Designing a nanobody against an anti-anti-sigma factor

The target, an anti-anti-sigma factor from Actinosynnema: MRHHGRTPVVHVAGEVDLVSAPVLRGALDLALEHRPPVLVLDLREVRLLAVAGLAALTGACLRAGELTRLRVVATHHAVLRPLRVTALDRLVEVRPCLGEALAPF

The starting nanobody, numbered sequentially along its chain: QVQLVESGGGLVQTGDSLRLSCAASGRTSSIAVMGWFRQAPGKERELVAAIELSDGSTYYADFAKGRFTISRDNAKNMLYLRMSSLKPEDTAVYYCAAVGMRPDGSSITIKLYWGQGTQVTVSS

Modelled complex:
């Protein structure tokens, strides 16, 4: 059990675009498979979050439903602005650091 | 942790064929997808073709369909782009890219790696 008792974290670095978004979607699906109470998506090292990446996040929110809280760690405008413009920041819990994203509650 | 080096670019004439190569080294077992991008002067970088390493599934941009073929030599960790019926509008710097996915305990890391690019110039 690779996720035994611990919050799954998906770390992403670089650009999230048409080529990388399917890999991100697959990783999110794998992390959601066992319906954890929280899933953390760490985007601190993402330099571009394109439309395909936003679509992957939207899909993860829909699959998570009310069973899994999706928390996003982001500090760069390259991630924060697309999240705000699309209103995804209303569907996920945006946190400034990994420690806060992993905190209980 | 993955290094990508492109080769095979050059100056060719309209209608010619050219094969680009990309050598991957380092932690190559973590690579899930490889692909080719291109960037012409004054334009944004665009995807040309990609291949998923698990099952060999391929994707081609509309401009590449029927003219370009992506392939991989698993034994040599080489990615190829065979370009035929080249046109002046194919003039660009071509970049090899790789998407790594690595599980580590309760975490999954996804990272995009880029080569330095190889110039392709197609004269009329």
């Amino acid at each position: 059990m690779r996720h035994h008792g611990r919050t799954p974290v998906v770390h992403v670095a670089g650009e999230v675009d048409l080529v990388s978004a399917p890999v991100l979607r697959g990783a999110l699906d794998l992390a959601l498979e066992h319906r954890p109470p929280v899933l953390v998506l760490d985007l601190r090292e993402v330099r571009l979050l394109a439309v395909a990446g936003l679509a992957a996040l939207t899909g993860a929110c829909l699959r998570a439903g009310e069973l899994t809280r999706l928390r996003v760690v982001a500090t760069h405008h390259a991630v924060l602005r697309p999240l705000r413009v699309t209103a995804l920041d209303r569907l996920v819990e945006v946190r400034p650091c990994l420690g806060e994203a992993l905190a209980p509650f | 942790q993955v290094q990508l080096v492109e080769s095979g670019g050059g100056l060719v004439q309209t209608g010619d064929s050219l094969r680009l190569s990309c050598a991957a080294s380092g932690r190559t077992s973590s690579i899930a997808v490889m692909g080719w991008f291109r960037q012409a002067p004054g334009k944004e970088r665009e995807l040309v073709a990609a291949i998923e390493l698990s099952d060999g599934s391929t994707y081609y941009a509309d401009f590449a369909k029927g003219r370009f073929t992506i392939s991989r030599d698993n034994a040599k960790n080489m990615l190829y782009l065979r370009m035929s019926s080249l046109k002046p509008e194919d003039t660009a710097v071509y970049y090899c890219a790789a998407v790594g996915m690595r599980p580590d305990g309760s975490s999954i890391t996804i990272k995009l790696y880029w080569g330095q690019g190889t110039q392709v110039t197609v004269s009329s």

The site on the target comprises strand residues V9 to A13, helical residues S20, P22, V23, L24, A27 and L30, and loop residues including E15, D17, L18, V19 and E45. All structures and effects described here come from computer prediction and may not reflect real binding. The starting nanobody has no reliably predicted position on the target.

Design 1. The predicted effect of I110S and K111W on binding is negative. These CDR3 mutations remove a hydrophobic side chain and replace a positive charge with a bulky ring. The nanobody is not placed reliably before or after, so contacts cannot explain the decline. The starting sequence stays.

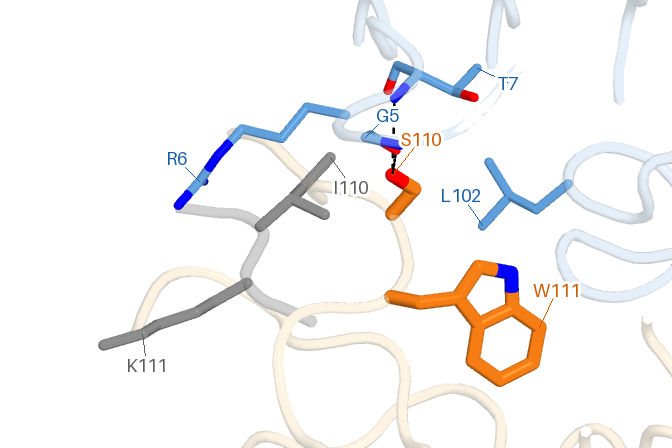
I110S and K111W near target G5, R6, T7 and L102, with the old binder overlaid on the new pose; old side chains are gray, new ones orange and target residues blue. Here and below, any dashes link polar atoms that lie close in one sampled model; some don't hold up in repeat predictions, and the text doesn't count them.

Design 2. As a result of S107E and L112K, both in CDR3, a great deal of predicted affinity is gained. A defined complex now emerges. Binder E107 lies against target V9 and H11 and hydrogen-bonds to the histidine, while binder K112 forms a salt bridge with target D17. These polar partners may fix the loop in register, allowing the backbone between them to pair with the target strand. Both mutations are carried forward, and their shares of the gain are unknown.

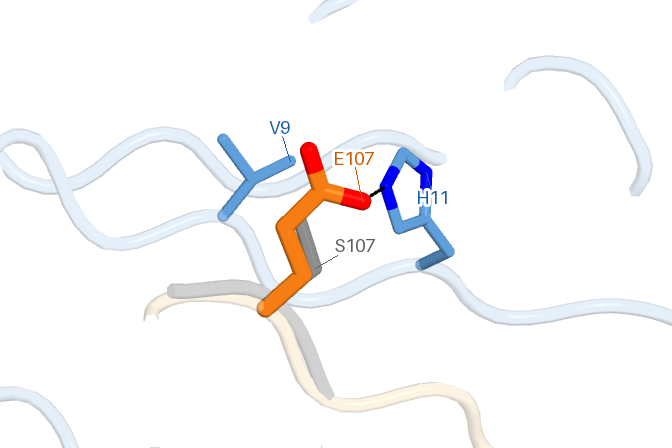
S107E beside target V9 and H11.

Design 3. For binding to the target, A50L in CDR2 and S106T in CDR3 are predicted to be harmful. Binder L50 presses on target V19, which alanine only grazes, but framework L47 loses its own contact there. Binder T106 keeps the backbone hydrogen bond to target V9 and adds contact with R6. The leucine may simply displace a useful neighbor. Design 2 remains the best design so far.

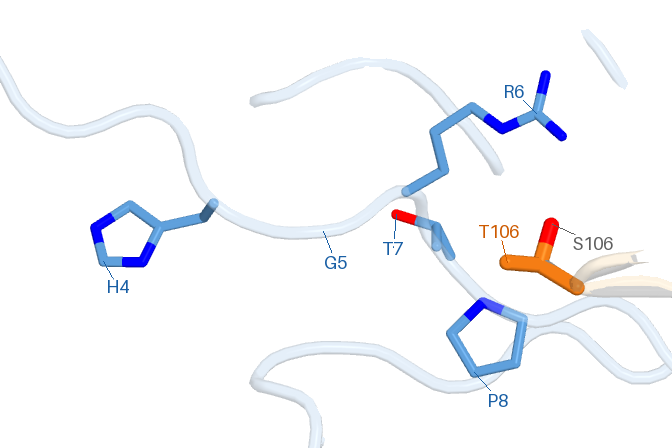
S106T beside target residues H4 to P8.

Design 4. Compared with the best design so far, the variant with M101L and I108L in CDR3 is predicted to bind much worse. Binder M101 spans target V23 and A27, whereas leucine reaches only V23. Binder L108 retains the backbone bonds to target V9 and H11, still touches V10 and A27, and adds L30. The shorter reach at 101 may matter, as may the loss of isoleucine's β-branching, which favors a strand conformation. Neither mutation is kept.

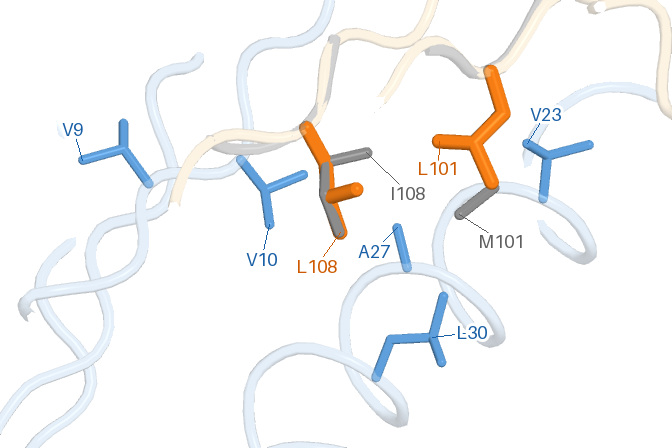
M101L and I108L with target V9, V10, V23, A27 and L30.

Design 5. If you make E52F in CDR2 together with I108L, predicted binding goes down sharply. Binder F52 rests on target P22, which glutamate scarcely meets. However, binder L108 no longer touches target V10, and binder V99 and I110 lose target V19 and V12, respectively. The new ring contact seems to come with looser packing across CDR3, and the pair is dropped.

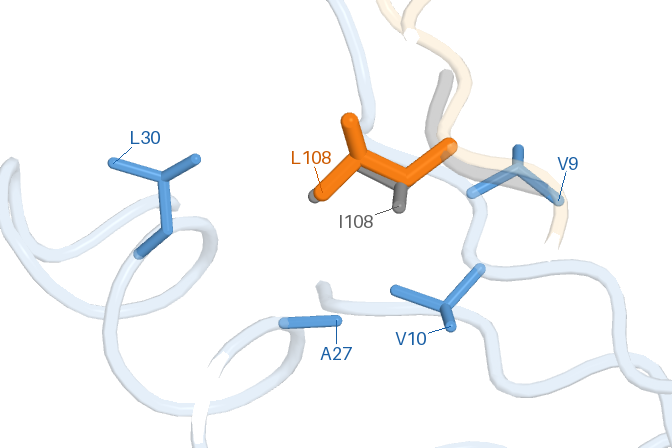
I108L with target V9, V10, A27 and L30.

Design 6. When V99I and I110F are introduced into CDR3, predicted binding is greatly weakened. Beforehand, binder V99 nestles against target V19, S20 and V23, and binder I110 against V12, V23 and L24, its backbone bonded to H11 and A13. Afterward, the nanobody cannot be placed with confidence. Both replacements are larger, so one or both probably overfill a snug space. Design 2 stands.

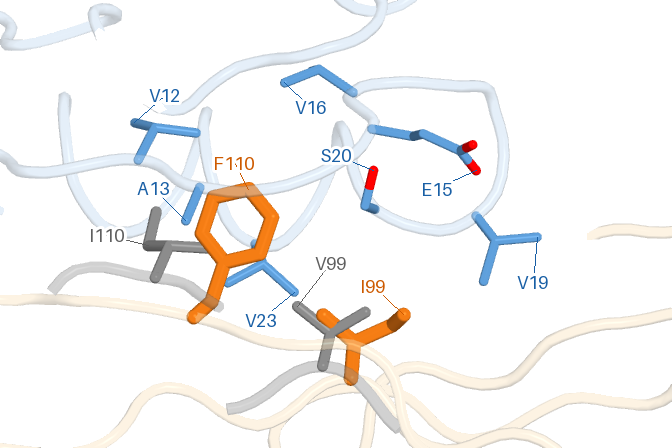
V99I and I110F near target V12, V19, S20 and V23.

Design 7. The expected effect of the CDR3 mutations M101G and K111R on binding is negative. Glycine gives up methionine's hold on target A27 and hardly reaches V23, which CDR1 residue A32 also loses. Binder R111, like lysine, only brushes target A13. Binder T109 gains contact with target H11, and binder K112 a salt bridge with E15, but these apparently do not repay the lost helix packing. The pair is discarded.

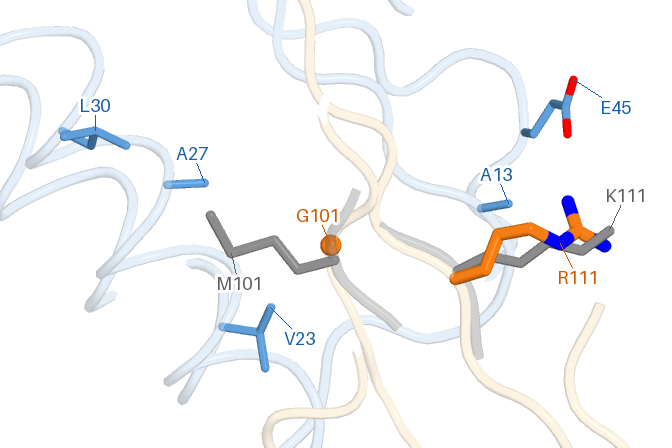
M101G and K111R with target A13, V23, A27, L30 and E45.

Design 8. As a result of M101G and P103I in CDR3, much predicted affinity is lost. Binder I103 reaches target L30, where proline has no lasting contact, and binder K112 again pairs with target E15. Yet the helix packing of binder M101 and A32 is lost again, along with the backbone bond from binder I110 to target A13. Replacing proline while adding glycine may leave the loop too flexible. Neither is retained.

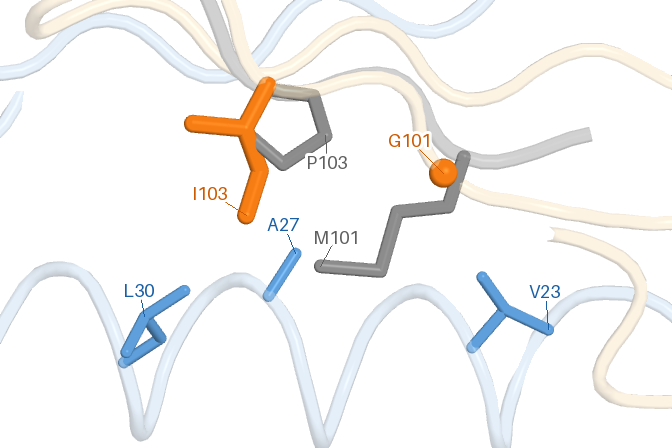
M101G and P103I with target V23, A27 and L30.

Design 9. For binding to the target, S106V and I108L in CDR3 are predicted to be very harmful. Binder V106 adds contact with target R6 and T7, binder L108 keeps isoleucine's partners, and the backbone bonds at both positions survive. The contacts therefore do not explain the loss. Every design containing I108L has fared much worse, which casts suspicion on it, although it never appears alone. Design 2 remains the best design so far.

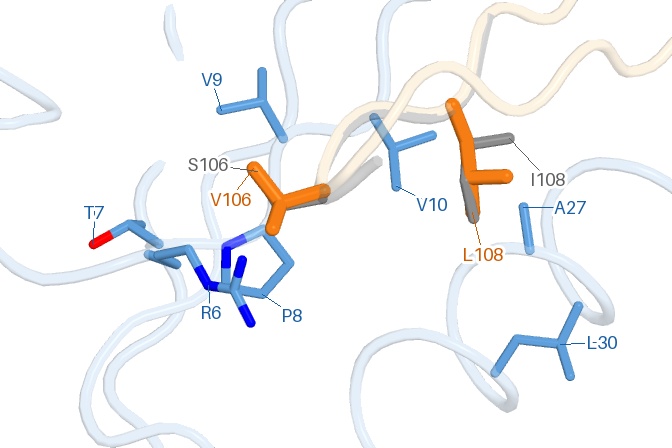
S106V and I108L with target R6 to V10, A27 and L30.

Design 10. Set against the best design so far, the variant with E52R in CDR2 and K111R in CDR3 is predicted to bind better. Binder R111 now lies on target A13 and forms a salt bridge with E45, while binder K112 gains a backbone bond to A13. Binder R52 has no persistent contact, where glutamate just grazed target P22. The salt bridge is a plausible cause, but K111R does not form it in design 7, so its value seems to depend on context. Both mutations are carried forward.

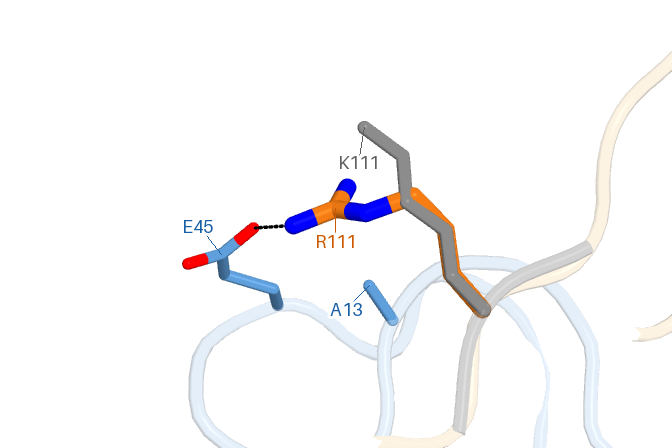
K111R with target A13 and E45.

Design 11. If you make S106L and I108N in CDR3, expected binding falls steeply. Both original residues bond to the target strand through their backbones, and binder I108 also covers target V10 and A27. The variant has no dependable pose. Polar asparagine likely suits that hydrophobic patch poorly, and leucine may crowd position 106. Design 10 stands.

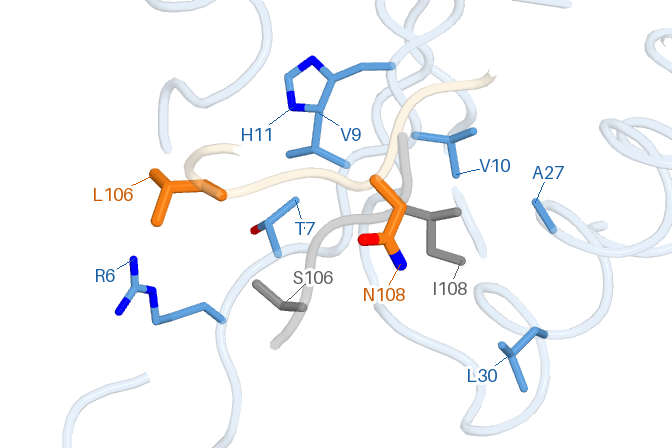
S106L and I108N overlaid on the earlier pose, near target R6, T7, V9 to H11 and A27.

Design 12. When V99Q and T109Q are introduced into CDR3, modelled binding is severely weakened. Binder T109 has only marginal contact with target H11, whereas binder V99 sits against target V19, S20 and V23. With the glutamines, no reliable complex is predicted. A longer, polar side chain probably fits badly at 99, though losing the strand-favoring threonine could contribute. Both are dropped.

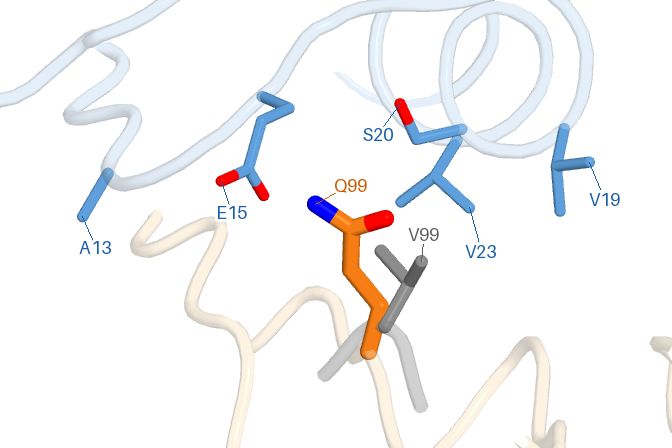
V99Q near target V19, S20 and V23.

Design 13. The predicted effect of V33A in CDR1 and D55S in CDR2 on binding is positive. Binder V33 presses on target V23, while alanine only skims V19 and V23. Position 55 makes no lasting contact with either side chain, but binder R52 now settles on target P22. The smaller residue at 33 may let the helix seat more comfortably, or removing the charge at 55 may help indirectly. This becomes the best design so far.

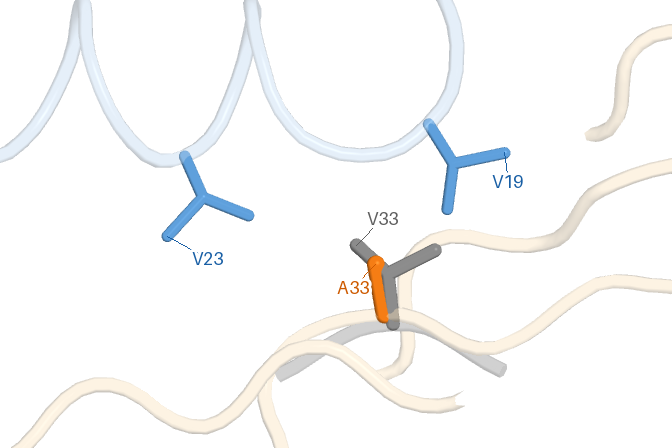
V33A with target V19 and V23.

Design 14. As a result of G105S and I110L in CDR3, predicted affinity is lost. Position 105 stays clear of the target, binder L110 keeps all of isoleucine's partners, and binder I108 gains target L30. The contacts offer no explanation. The loop may need glycine's backbone freedom at 105 or β-branching at 110. Neither mutation is kept.

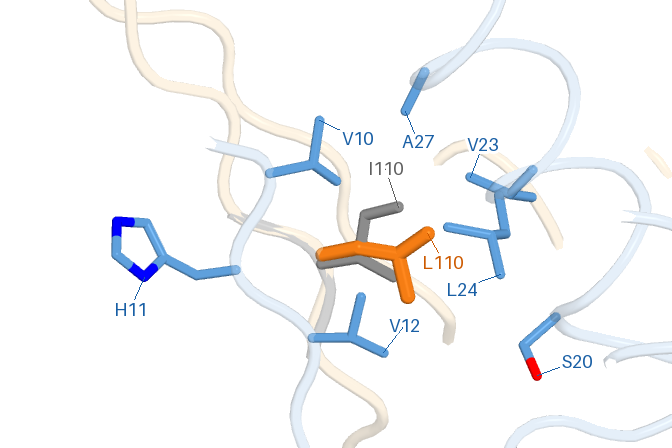
I110L with target V10 to V12, V23 and L24.

Design 15. For binding to the target, Y59I in CDR2 and V99P in CDR3 are expected to be highly detrimental. Binder I59 still meets target L18, and binder P99 retains valine's partners. Elsewhere, binder A32 loses target V23 and binder L47 loses L18 and V19, despite new contacts from binder I110 to target A27 and binder K112 to E15. Proline may distort the base of CDR3 and shift the surrounding surface. Design 13 stands.

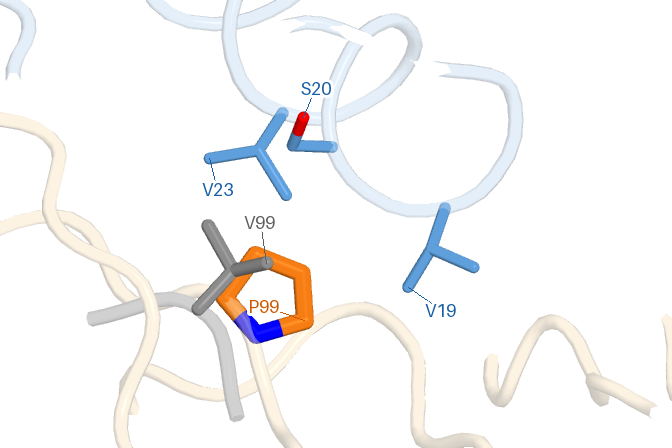
V99P with target V19, S20 and V23.

Design 16. Relative to the best design so far, the variant with Y59F in CDR2 and R111P in CDR3 is predicted to bind far worse. It has no trustworthy pose. Phenylalanine retains a ring that could cover target L18, as tyrosine does. Proline is the likelier cause, since it cannot form arginine's salt bridge with target E45 and tends to disrupt strands. The pair is discarded.

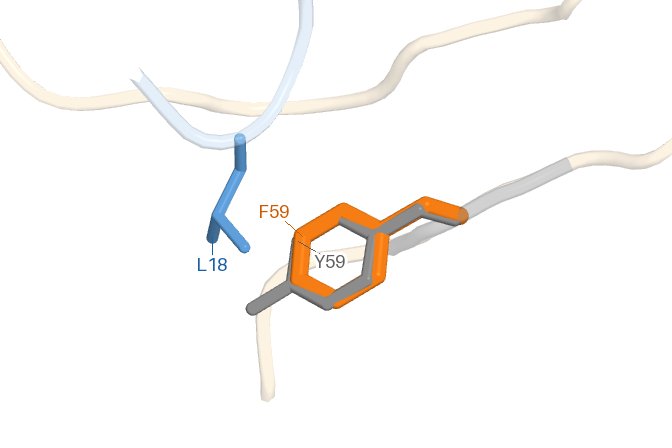
Y59F overlaid on the earlier pose, beside target L18.

Design 17. If you make V99Y and G105L in CDR3, predicted binding drops greatly. The complex again becomes uncertain. Tyrosine is probably too large for valine's place against target V19, S20 and V23. Binder G105 makes no regular contact, but leucine there could strain the loop. Neither is carried forward.

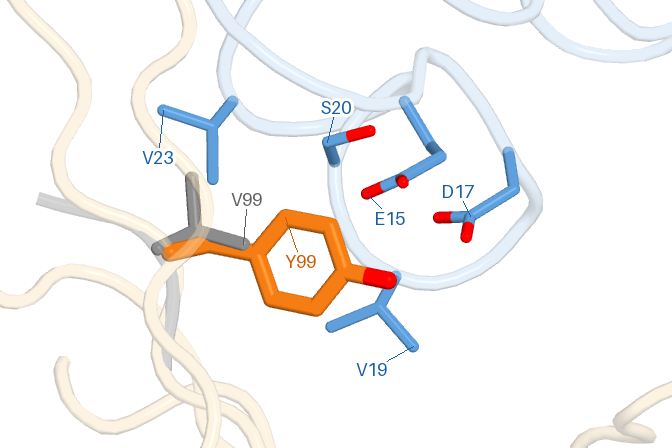
V99Y near target E15, D17, V19, S20 and V23.

Design 18. When E107I and I108V are introduced into CDR3, predicted binding is left essentially unchanged. Binder I107 still touches target H11 but gives up glutamate's hydrogen bonds to H4 and H11 and its contact with V9. Binder V108 loses target V10 and A27 while keeping its backbone bonds, and binder T109 gains contact with H11. Both new residues are β-branched, so good strand pairing may offset the lost side-chain contacts. The best design so far is unchanged.

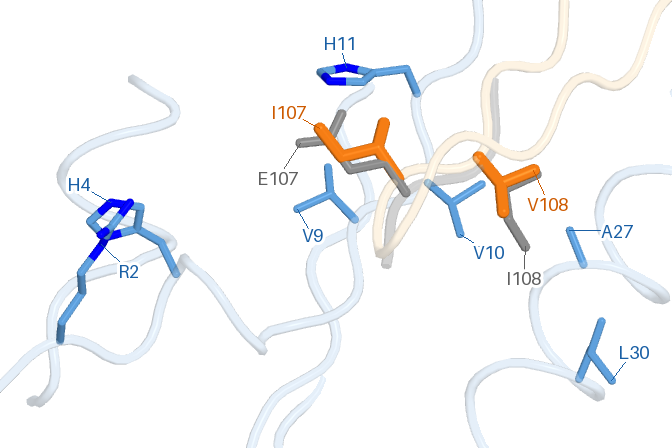
E107I and I108V with target H4, V9 to H11, A27 and L30.

The best design overall is design 13, which carries V33A, E52R, D55S, S107E, K111R and L112K. It has a confidently modelled interface and is predicted to bind far better than the start.

Its sequence: QVQLVESGGGLVQTGDSLRLSCAASGRTSSIAAMGWFRQAPGKERELVAAIRLSSGSTYYADFAKGRFTISRDNAKNMLYLRMSSLKPEDTAVYYCAAVGMRPDGSEITIRKYWGQGTQVTVSS

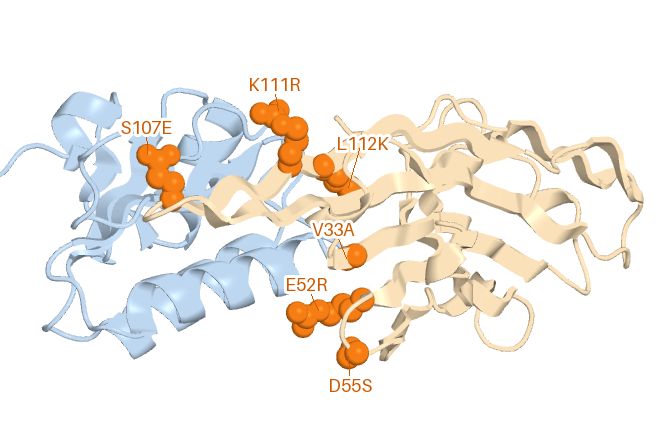
The final complex, with the target pale blue, the binder pale orange and side chains that differ from the start as orange spheres.

The predictions favor a binder whose CDR3 pairs with the target strand, through backbone bonds from positions 106, 108, 110 and 112 to target V9, H11 and A13. They favor serine at 106, a β-branched hydrophobic residue at 108 and isoleucine at 110. Binder R111 and K112 supply positive charges for target E45 and D17, and framework W114 hydrogen-bonds to target E15. Glutamate at 107 suits target H4 and H11, although isoleucine is tolerated alongside V108.

Against the target helix and the loop before it, the predictions favor a close hydrophobic fit. Compact V99, long M101 and A32 of the binder meet target V23, while binder F37, L47 and Y59 cover target L18 and V19, and binder R52 rests on P22. Because mutations come in pairs, individual blame is uncertain, but the changes to avoid appear to be replacing V99, shortening M101, enlarging S106, putting leucine or asparagine at 108, and placing proline in the pairing strand. Added contacts alone are a poor guide to predicted binding.